# Reading the interface of a HotDog domain minibinder

A tyrosine stands on a helix near the end of our target, a HotDog ACOT-type domain-containing protein from Lactobacillaceae. Its broad aromatic ring is a meeting point for side chains of the 69-residue minibinder we start from. All structures and binding effects here are model predictions, so experiments could tell a different story.

Target sequence: MIQKTCQQTRTISERIIFDKDLNDKRTLFGGKTLSLLDENAGLASFKFVKGKIATAGYDHINFWNPITTDKYIKMESFVTGVYHRQIEVFTKIISRDIKTDQPEIAFTSFCTLIVLKSNNEIAIPEIIPETAEEKYLCQGFENRLKQRKTEYLRKNEFLGHLSLN

Starting binder: SNFFKMYHVTIFLHFKDKKGRKRTKVNDVVVFGEVTREVVDDVAEFFIDMYGIDPDDVFDIEYEVEDLN

That tyrosine is the target's Tyr152, and the binder's helix meets it with Phe47, Met50 and Tyr51. Earlier turns of the helix face a target loop carrying Leu116 and Lys117, while the binder's second strand pairs with the target's backbone at Ile53 and Thr55.

Each mutant is made from, and compared with, the incumbent, the best design so far. Its substitutions carry forward only if it takes the incumbent's place.

## The paired strand and the helix

The substitution p.Val30Ala, in the binder's second strand, is predicted to be deleterious. Alanine keeps the backbone hydrogen bonds to target Thr55 but no longer reaches target Asp38. Binder Phe32 also loses touch with Asp38, and binder Asp42 with target Arg85 and Leu116. Branched valine suits a strand better than alanine does, so it may help set the local geometry.

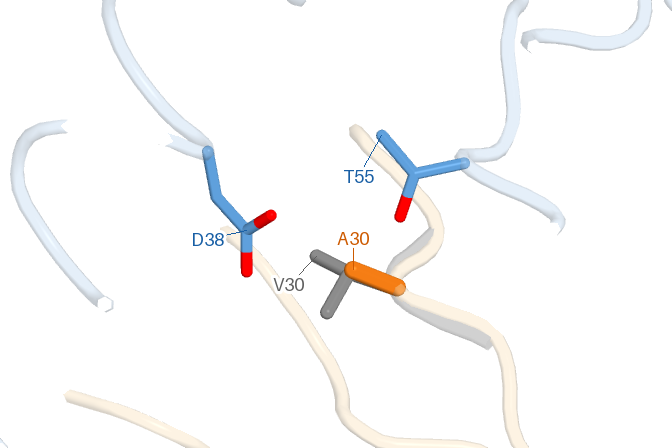
The p.Val30Ala site, with the old side chain in gray, the new one in orange, and target Asp38 and Thr55 in blue. Each close-up shows one of several predicted models, with close polar atoms joined by dashes; the description keeps to bonds found in a majority of the models.

With p.Lys25Leu/p.Asp42Arg/p.Asp49Glu, predicted affinity falls sharply. In the incumbent, Lys25 on the second strand hydrogen-bonds to target Asn156, while on the helix Asp42 forms a salt bridge with target Arg85 and Asp49 grazes target Lys149. The mutant cannot be placed reliably on the target, and this result alone cannot say which substitution is responsible.

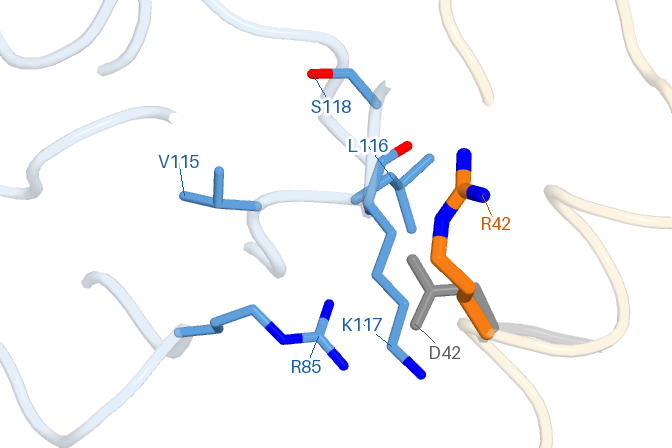
The p.Asp42Arg substitution, overlaid on the incumbent's pose near target Arg85, Leu116 and Lys117.

On its own, p.Asp42Arg is predicted to be strongly deleterious. Again no dependable bound arrangement emerges, so this change could account for the previous loss. Besides pairing with target Arg85, the aspartate lies against Leu116 and Lys117 and hydrogen-bonds to the Lys117 backbone. A long, positive side chain probably meets both crowding and repulsion there.

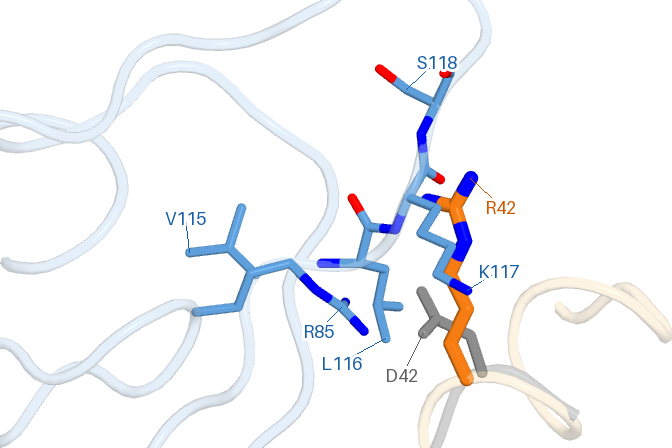
Target Arg85 and residues Val115 to Ser118 around p.Asp42Arg, drawn on the incumbent's pose.

Predicted affinity falls with p.Tyr51Phe, at the end of the binder's helix. The ring still rests on target Tyr152, and only a hydroxyl group has gone. Elsewhere, binder Val30 slips away from target Asp38, but the contacts offer no clear explanation.

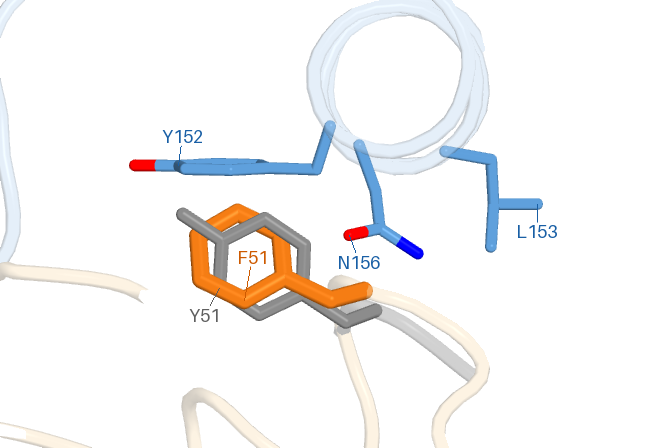
A view of p.Tyr51Phe beside target Tyr152, Leu153 and Asn156.

## Charged patches and outer contacts

The combination p.Met6Arg/p.Asn27Phe/p.Glu38Gln is predicted to be deleterious. On the first strand, Arg6 keeps methionine's contact with target Glu39, adding a salt bridge to it and a hydrogen bond to target Ser35. Phe27, on the second strand, finds no stable partner, and Gln38 on the helix only brushes target Ser118. Meanwhile, binder Asp42 and Glu45 both lose their bridges to target Arg85. Those losses may outweigh the gains, though no single substitution can be blamed.

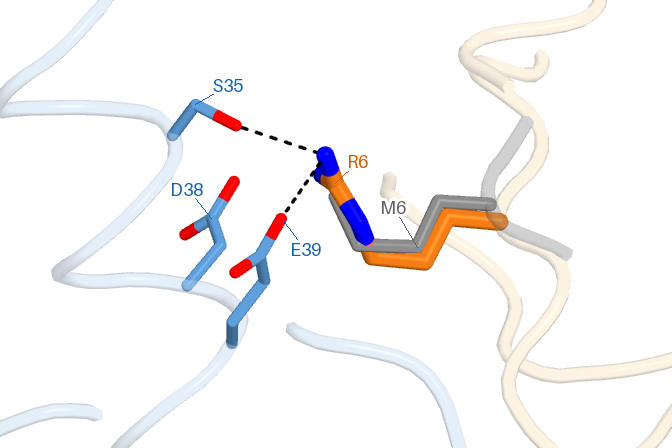
The p.Met6Arg substitution with target Ser35, Asp38 and Glu39.

In mid-helix, p.Glu45Pro lowers predicted affinity. Glutamate bridges to target Arg85 and Lys117, whereas proline makes no lasting contact, and the neighboring bridge from binder Asp42 to Arg85 goes too. Proline lacks both the charge and the backbone NH that a helix uses for hydrogen bonding, so either could contribute.

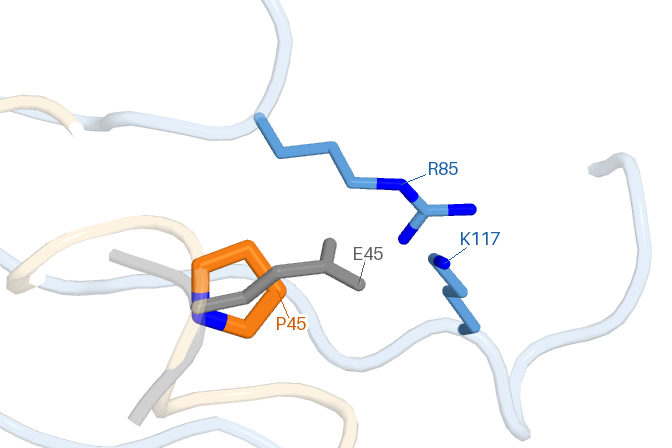
Target Arg85 and Lys117 next to p.Glu45Pro.

Near the binder's N terminus, p.Phe3Asn is predicted to be neutral. The phenylalanine leans on the target's Phe46, and the small, polar asparagine does not replace that contact. This loop's aromatic pairing appears to be dispensable.

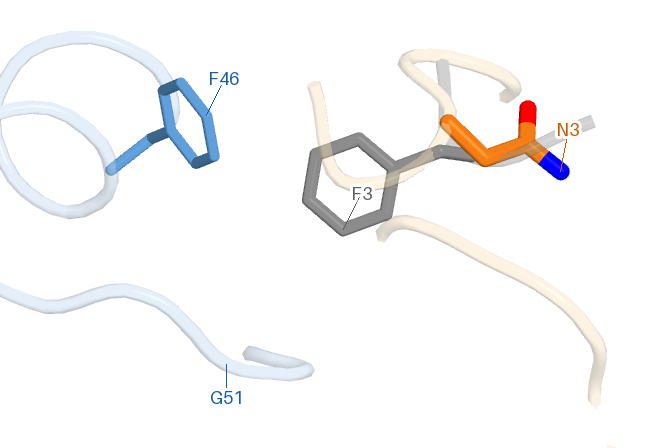
A close-up of p.Phe3Asn with target Phe46 and Gly51.

Predicted affinity holds steady with p.Asp49Ala. The helix's aspartate only skims target Lys149, and the alanine reaches that residue through a backbone hydrogen bond, while binder Phe32 loses some packing. The acid at position 49 seems to contribute little.

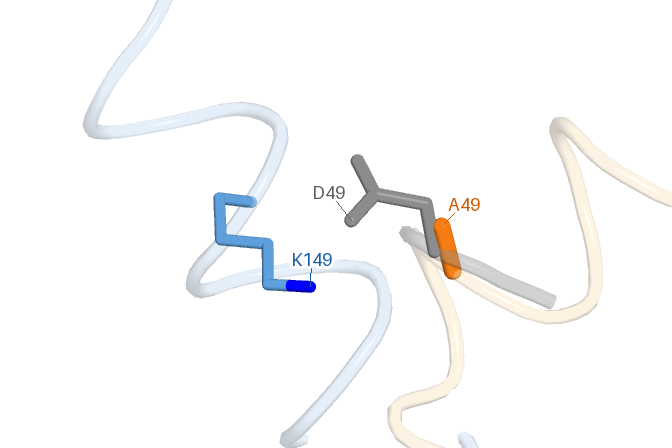
The p.Asp49Ala site and target Lys149.

Next door, p.Met50Glu is also predicted to be neutral. Methionine lies along target Arg148, Lys149 and Tyr152, but glutamate keeps only the tyrosine, which binder Phe47 now stops touching. No salt bridge appears despite the positive neighbors: placing opposite charges close together does not guarantee that they pair.

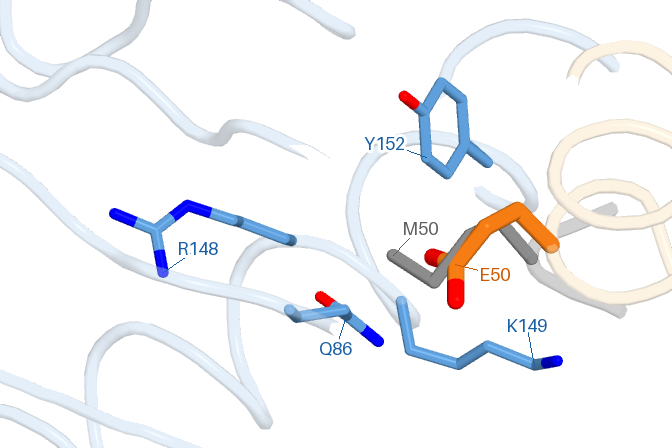
Target Gln86, Arg148, Lys149 and Tyr152 around p.Met50Glu.

## Around the target's strand edge

Early in the binder's helix, p.Val39Asp raises predicted affinity. Aspartate preserves valine's packing against target Lys52 and Leu116, then adds a salt bridge to Lys52 and a hydrogen bond to Ser118. A short acid seems to make use of polar partners that valine cannot. Although binder Lys25 loses its bond to target Asn156 and binder Val30 its contact with target Asp38, this mutant becomes the incumbent.

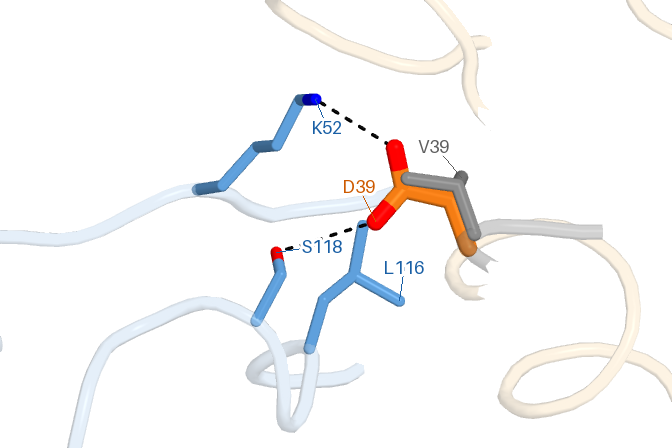
The p.Val39Asp substitution among target Lys52, Leu116 and Ser118.

On that background, p.Phe32Ser/p.Glu45Lys/p.Asp49Tyr is predicted to be neutral. In the paired strand, Ser32 gives up the ring's packing against target Glu39, Gly42 and Ile53, but keeps the backbone pairing and adds a hydrogen bond to the Ile53 backbone. Lys45 forfeits the bridges to target Arg85 and Lys117, while Tyr49 settles against target Tyr83 and Lys149. Gains and losses may cancel, so each substitution need not be harmless alone.

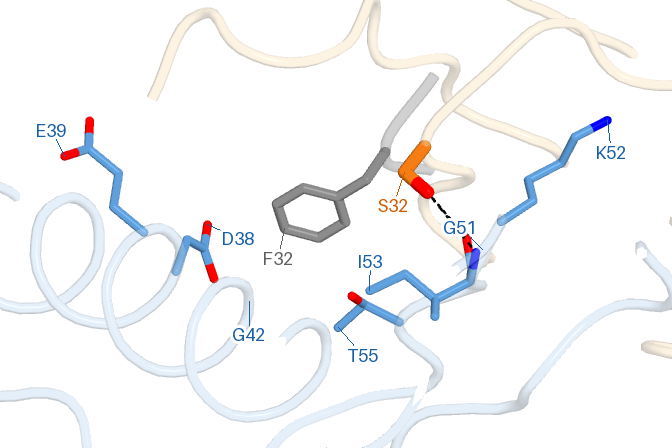
A view of p.Phe32Ser with target Glu39, Gly42, Ile53 and Thr55.

The single substitution p.Phe32His is predicted to be beneficial. Histidine retains the backbone pairing and packing with target Ile53, lets go of target Glu39 and Gly42, and gains a hydrogen bond to Thr55. A ring that can both pack and hydrogen-bond plausibly suits this partly polar edge. His32 joins Asp39 in the incumbent.

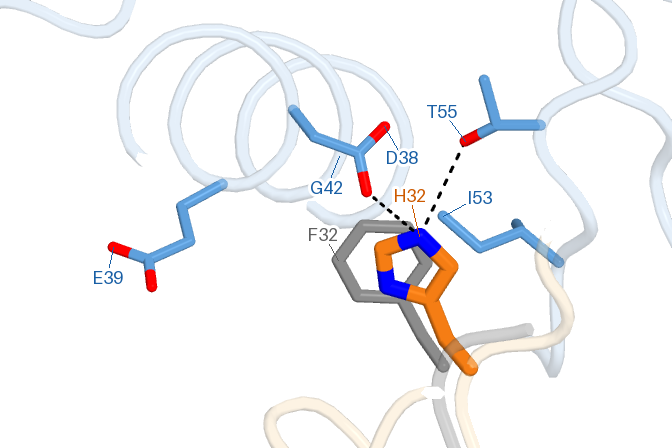
Target Asp38, Glu39, Gly42, Ile53 and Thr55 surrounding p.Phe32His.

Along the same strand, p.Val29Ile leaves predicted affinity about where it was. Valine sits against target Ala56, yet the larger isoleucine only grazes Thr55 and Ala56. Other contacts shift in both directions, and the extra carbon brings no evident benefit.

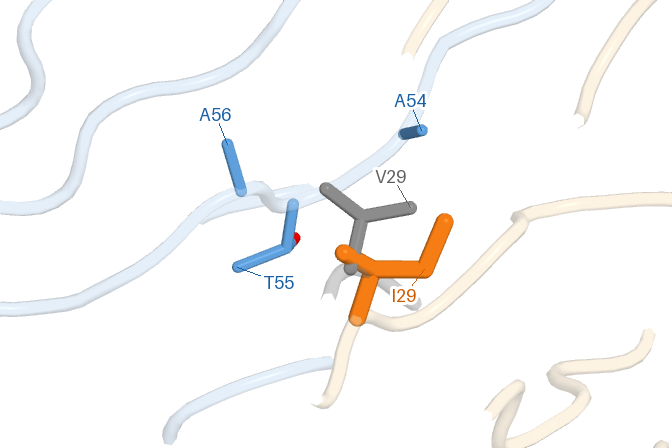
The p.Val29Ile site opposite target Ala54, Thr55 and Ala56.

## The helix face and the binder's two ends

For p.Phe3Leu/p.Val30Ala/p.Met50Gln, predicted affinity falls. Leu3 leaves the patch around target Phe46 for Lys52, and Ala30 keeps its backbone pairing with target Thr55. Gln50 holds target Tyr152 but drops methionine's contacts with Leu145, Arg148 and Lys149. Ala30 is a reasonable suspect, given its earlier result alone, but this mutant does not separate the effects.

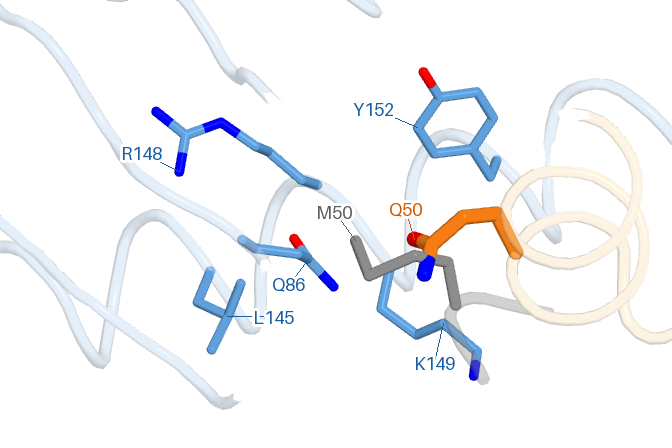
A close-up of p.Met50Gln with target Leu145, Arg148, Lys149 and Tyr152.

In the binder's helix, p.Phe46Lys is predicted to be severely deleterious. The phenylalanine nestles among target Ala56, Gln86, Thr112 and Ile114, of which lysine reaches only Gln86 and Ile114. The hydrogen bond from binder His32 to target Thr55 also disappears. The likely problem is exchanging a broad nonpolar ring for a flexible, charged chain where no acid is in contact to balance it.

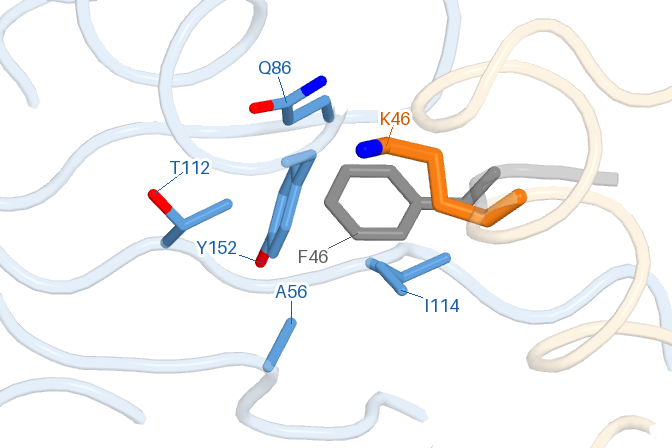
Target Ala56, Gln86, Thr112, Ile114 and Tyr152 around the binder's p.Phe46Lys.

With p.Leu68Tyr, in the binder's C-terminal loop, predicted affinity rises. Leucine has no consistent partner, whereas tyrosine packs against target Ser35 and Asp38 and hydrogen-bonds to Asp38. Binder Met6 also gains contact with target Asp38 and Glu39. Greater reach and a polar tip apparently extend the interface onto this target helix, and Tyr68 is carried forward.

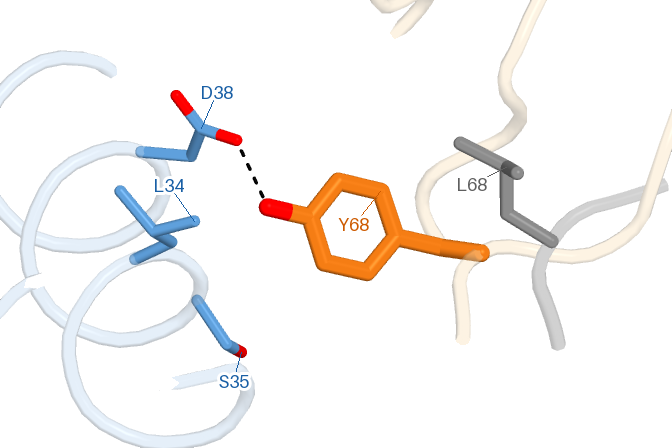
The p.Leu68Tyr substitution beside target Leu34, Ser35 and Asp38.

Back on the binder's helix, p.Val43Ile is predicted to be neutral. Valine is only just within reach of target Ala54, Ile114 and Leu116, and isoleucine makes firmer contact with Ala54 and Leu116. There seems to be room for the extra carbon, but little reward for filling it.

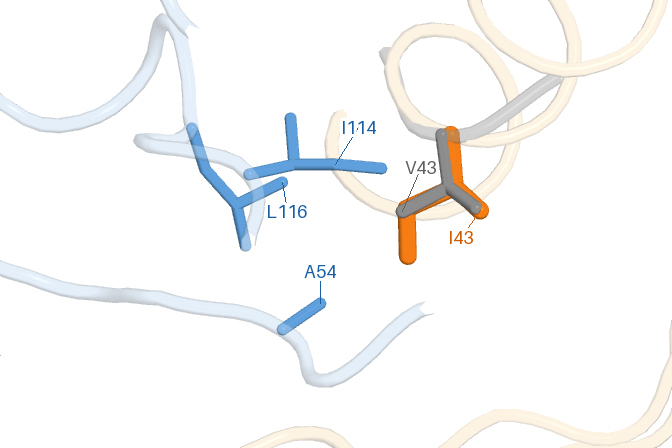
A view of p.Val43Ile with target Ala54, Ile114 and Leu116.

## Facing the target's helices

The first-strand substitution p.Met6Ile lowers predicted affinity. Methionine lies against target Asp38 and Glu39, while isoleucine scarcely reaches Asp38. Binder Tyr68 also loses its contact with target Ser35. Methionine's longer, flexible chain probably spans this gap better than one that branches close to the backbone.

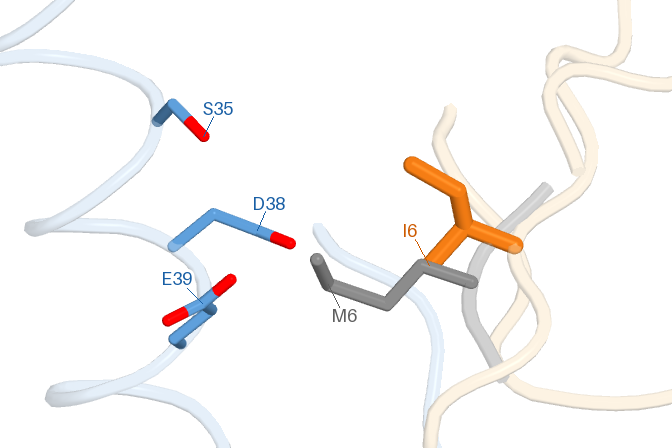
Target Ser35, Asp38 and Glu39 near p.Met6Ile.

Together, p.His14Ser/p.Lys25Leu/p.Met50Gln are predicted to be beneficial, and the mutant becomes the incumbent. Position 14, on the first strand, has no persistent target contact before or after. Leu25 still rests on target Asn156 without lysine's hydrogen bond, and Gln50 keeps only target Tyr152. The unchanged binder Arg23 now hydrogen-bonds to the side chain and backbone of Asn156 and touches target Gly160. That rearrangement may explain the gain, but the credit belongs to the set.

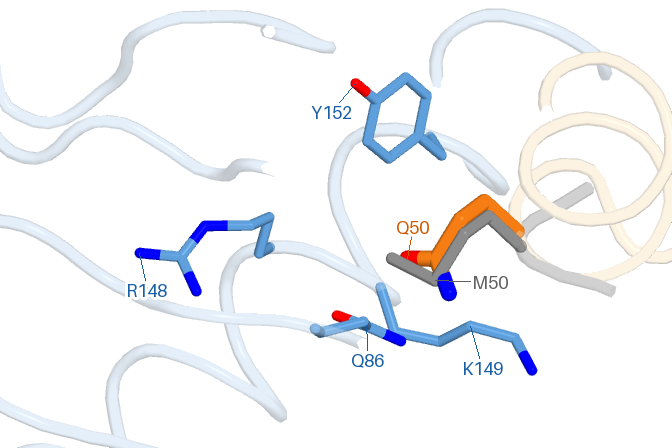
The p.Met50Gln site with target Gln86, Arg148, Lys149 and Tyr152.

## The whole interface

This last mutant is the best design overall, with predicted binding far better than that of the starting binder. It carries p.His14Ser/p.Lys25Leu/p.Phe32His/p.Val39Asp/p.Met50Gln/p.Leu68Tyr.

Final binder: SNFFKMYHVTIFLSFKDKKGRKRTLVNDVVVHGEVTREDVDDVAEFFIDQYGIDPDDVFDIEYEVEDYN

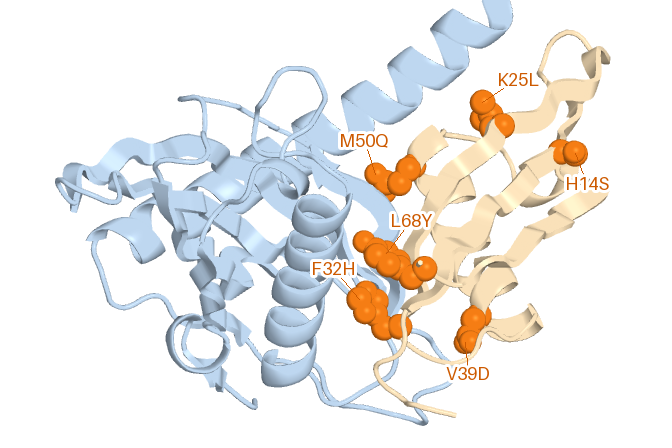
The final complex, with the target in pale blue, the binder in pale orange, and side chains that differ from the start as orange spheres.

The predictions favor a binder helix that combines an aromatic anchor with well-placed acids. Binder Phe46 fills the patch around target Ala56 and Ile114, while Asp39, Asp42 and Glu45 meet the positive rim of target Lys52, Arg85 and Lys117. Beside target Tyr152, tyrosine is preferred to phenylalanine at binder position 51.

Along the strand edge, they favor backbone pairing with target Ile53 and Thr55, with valine at binder position 30 and a hydrogen-bonding histidine ring at 32. Toward target Asp38, reach appears to matter, as supplied by binder Met6 and Tyr68. Binder positions 3, 29, 43, 49 and 50 tolerate the single substitutions tried, and Ser14, Leu25 and Gln50 are supported only as a group.

Above all, the predictions argue against a positive side chain at binder position 42 or 46. They also disfavor proline in the helix at 45, alanine in the strand at 30, and the shorter, branched isoleucine at 6.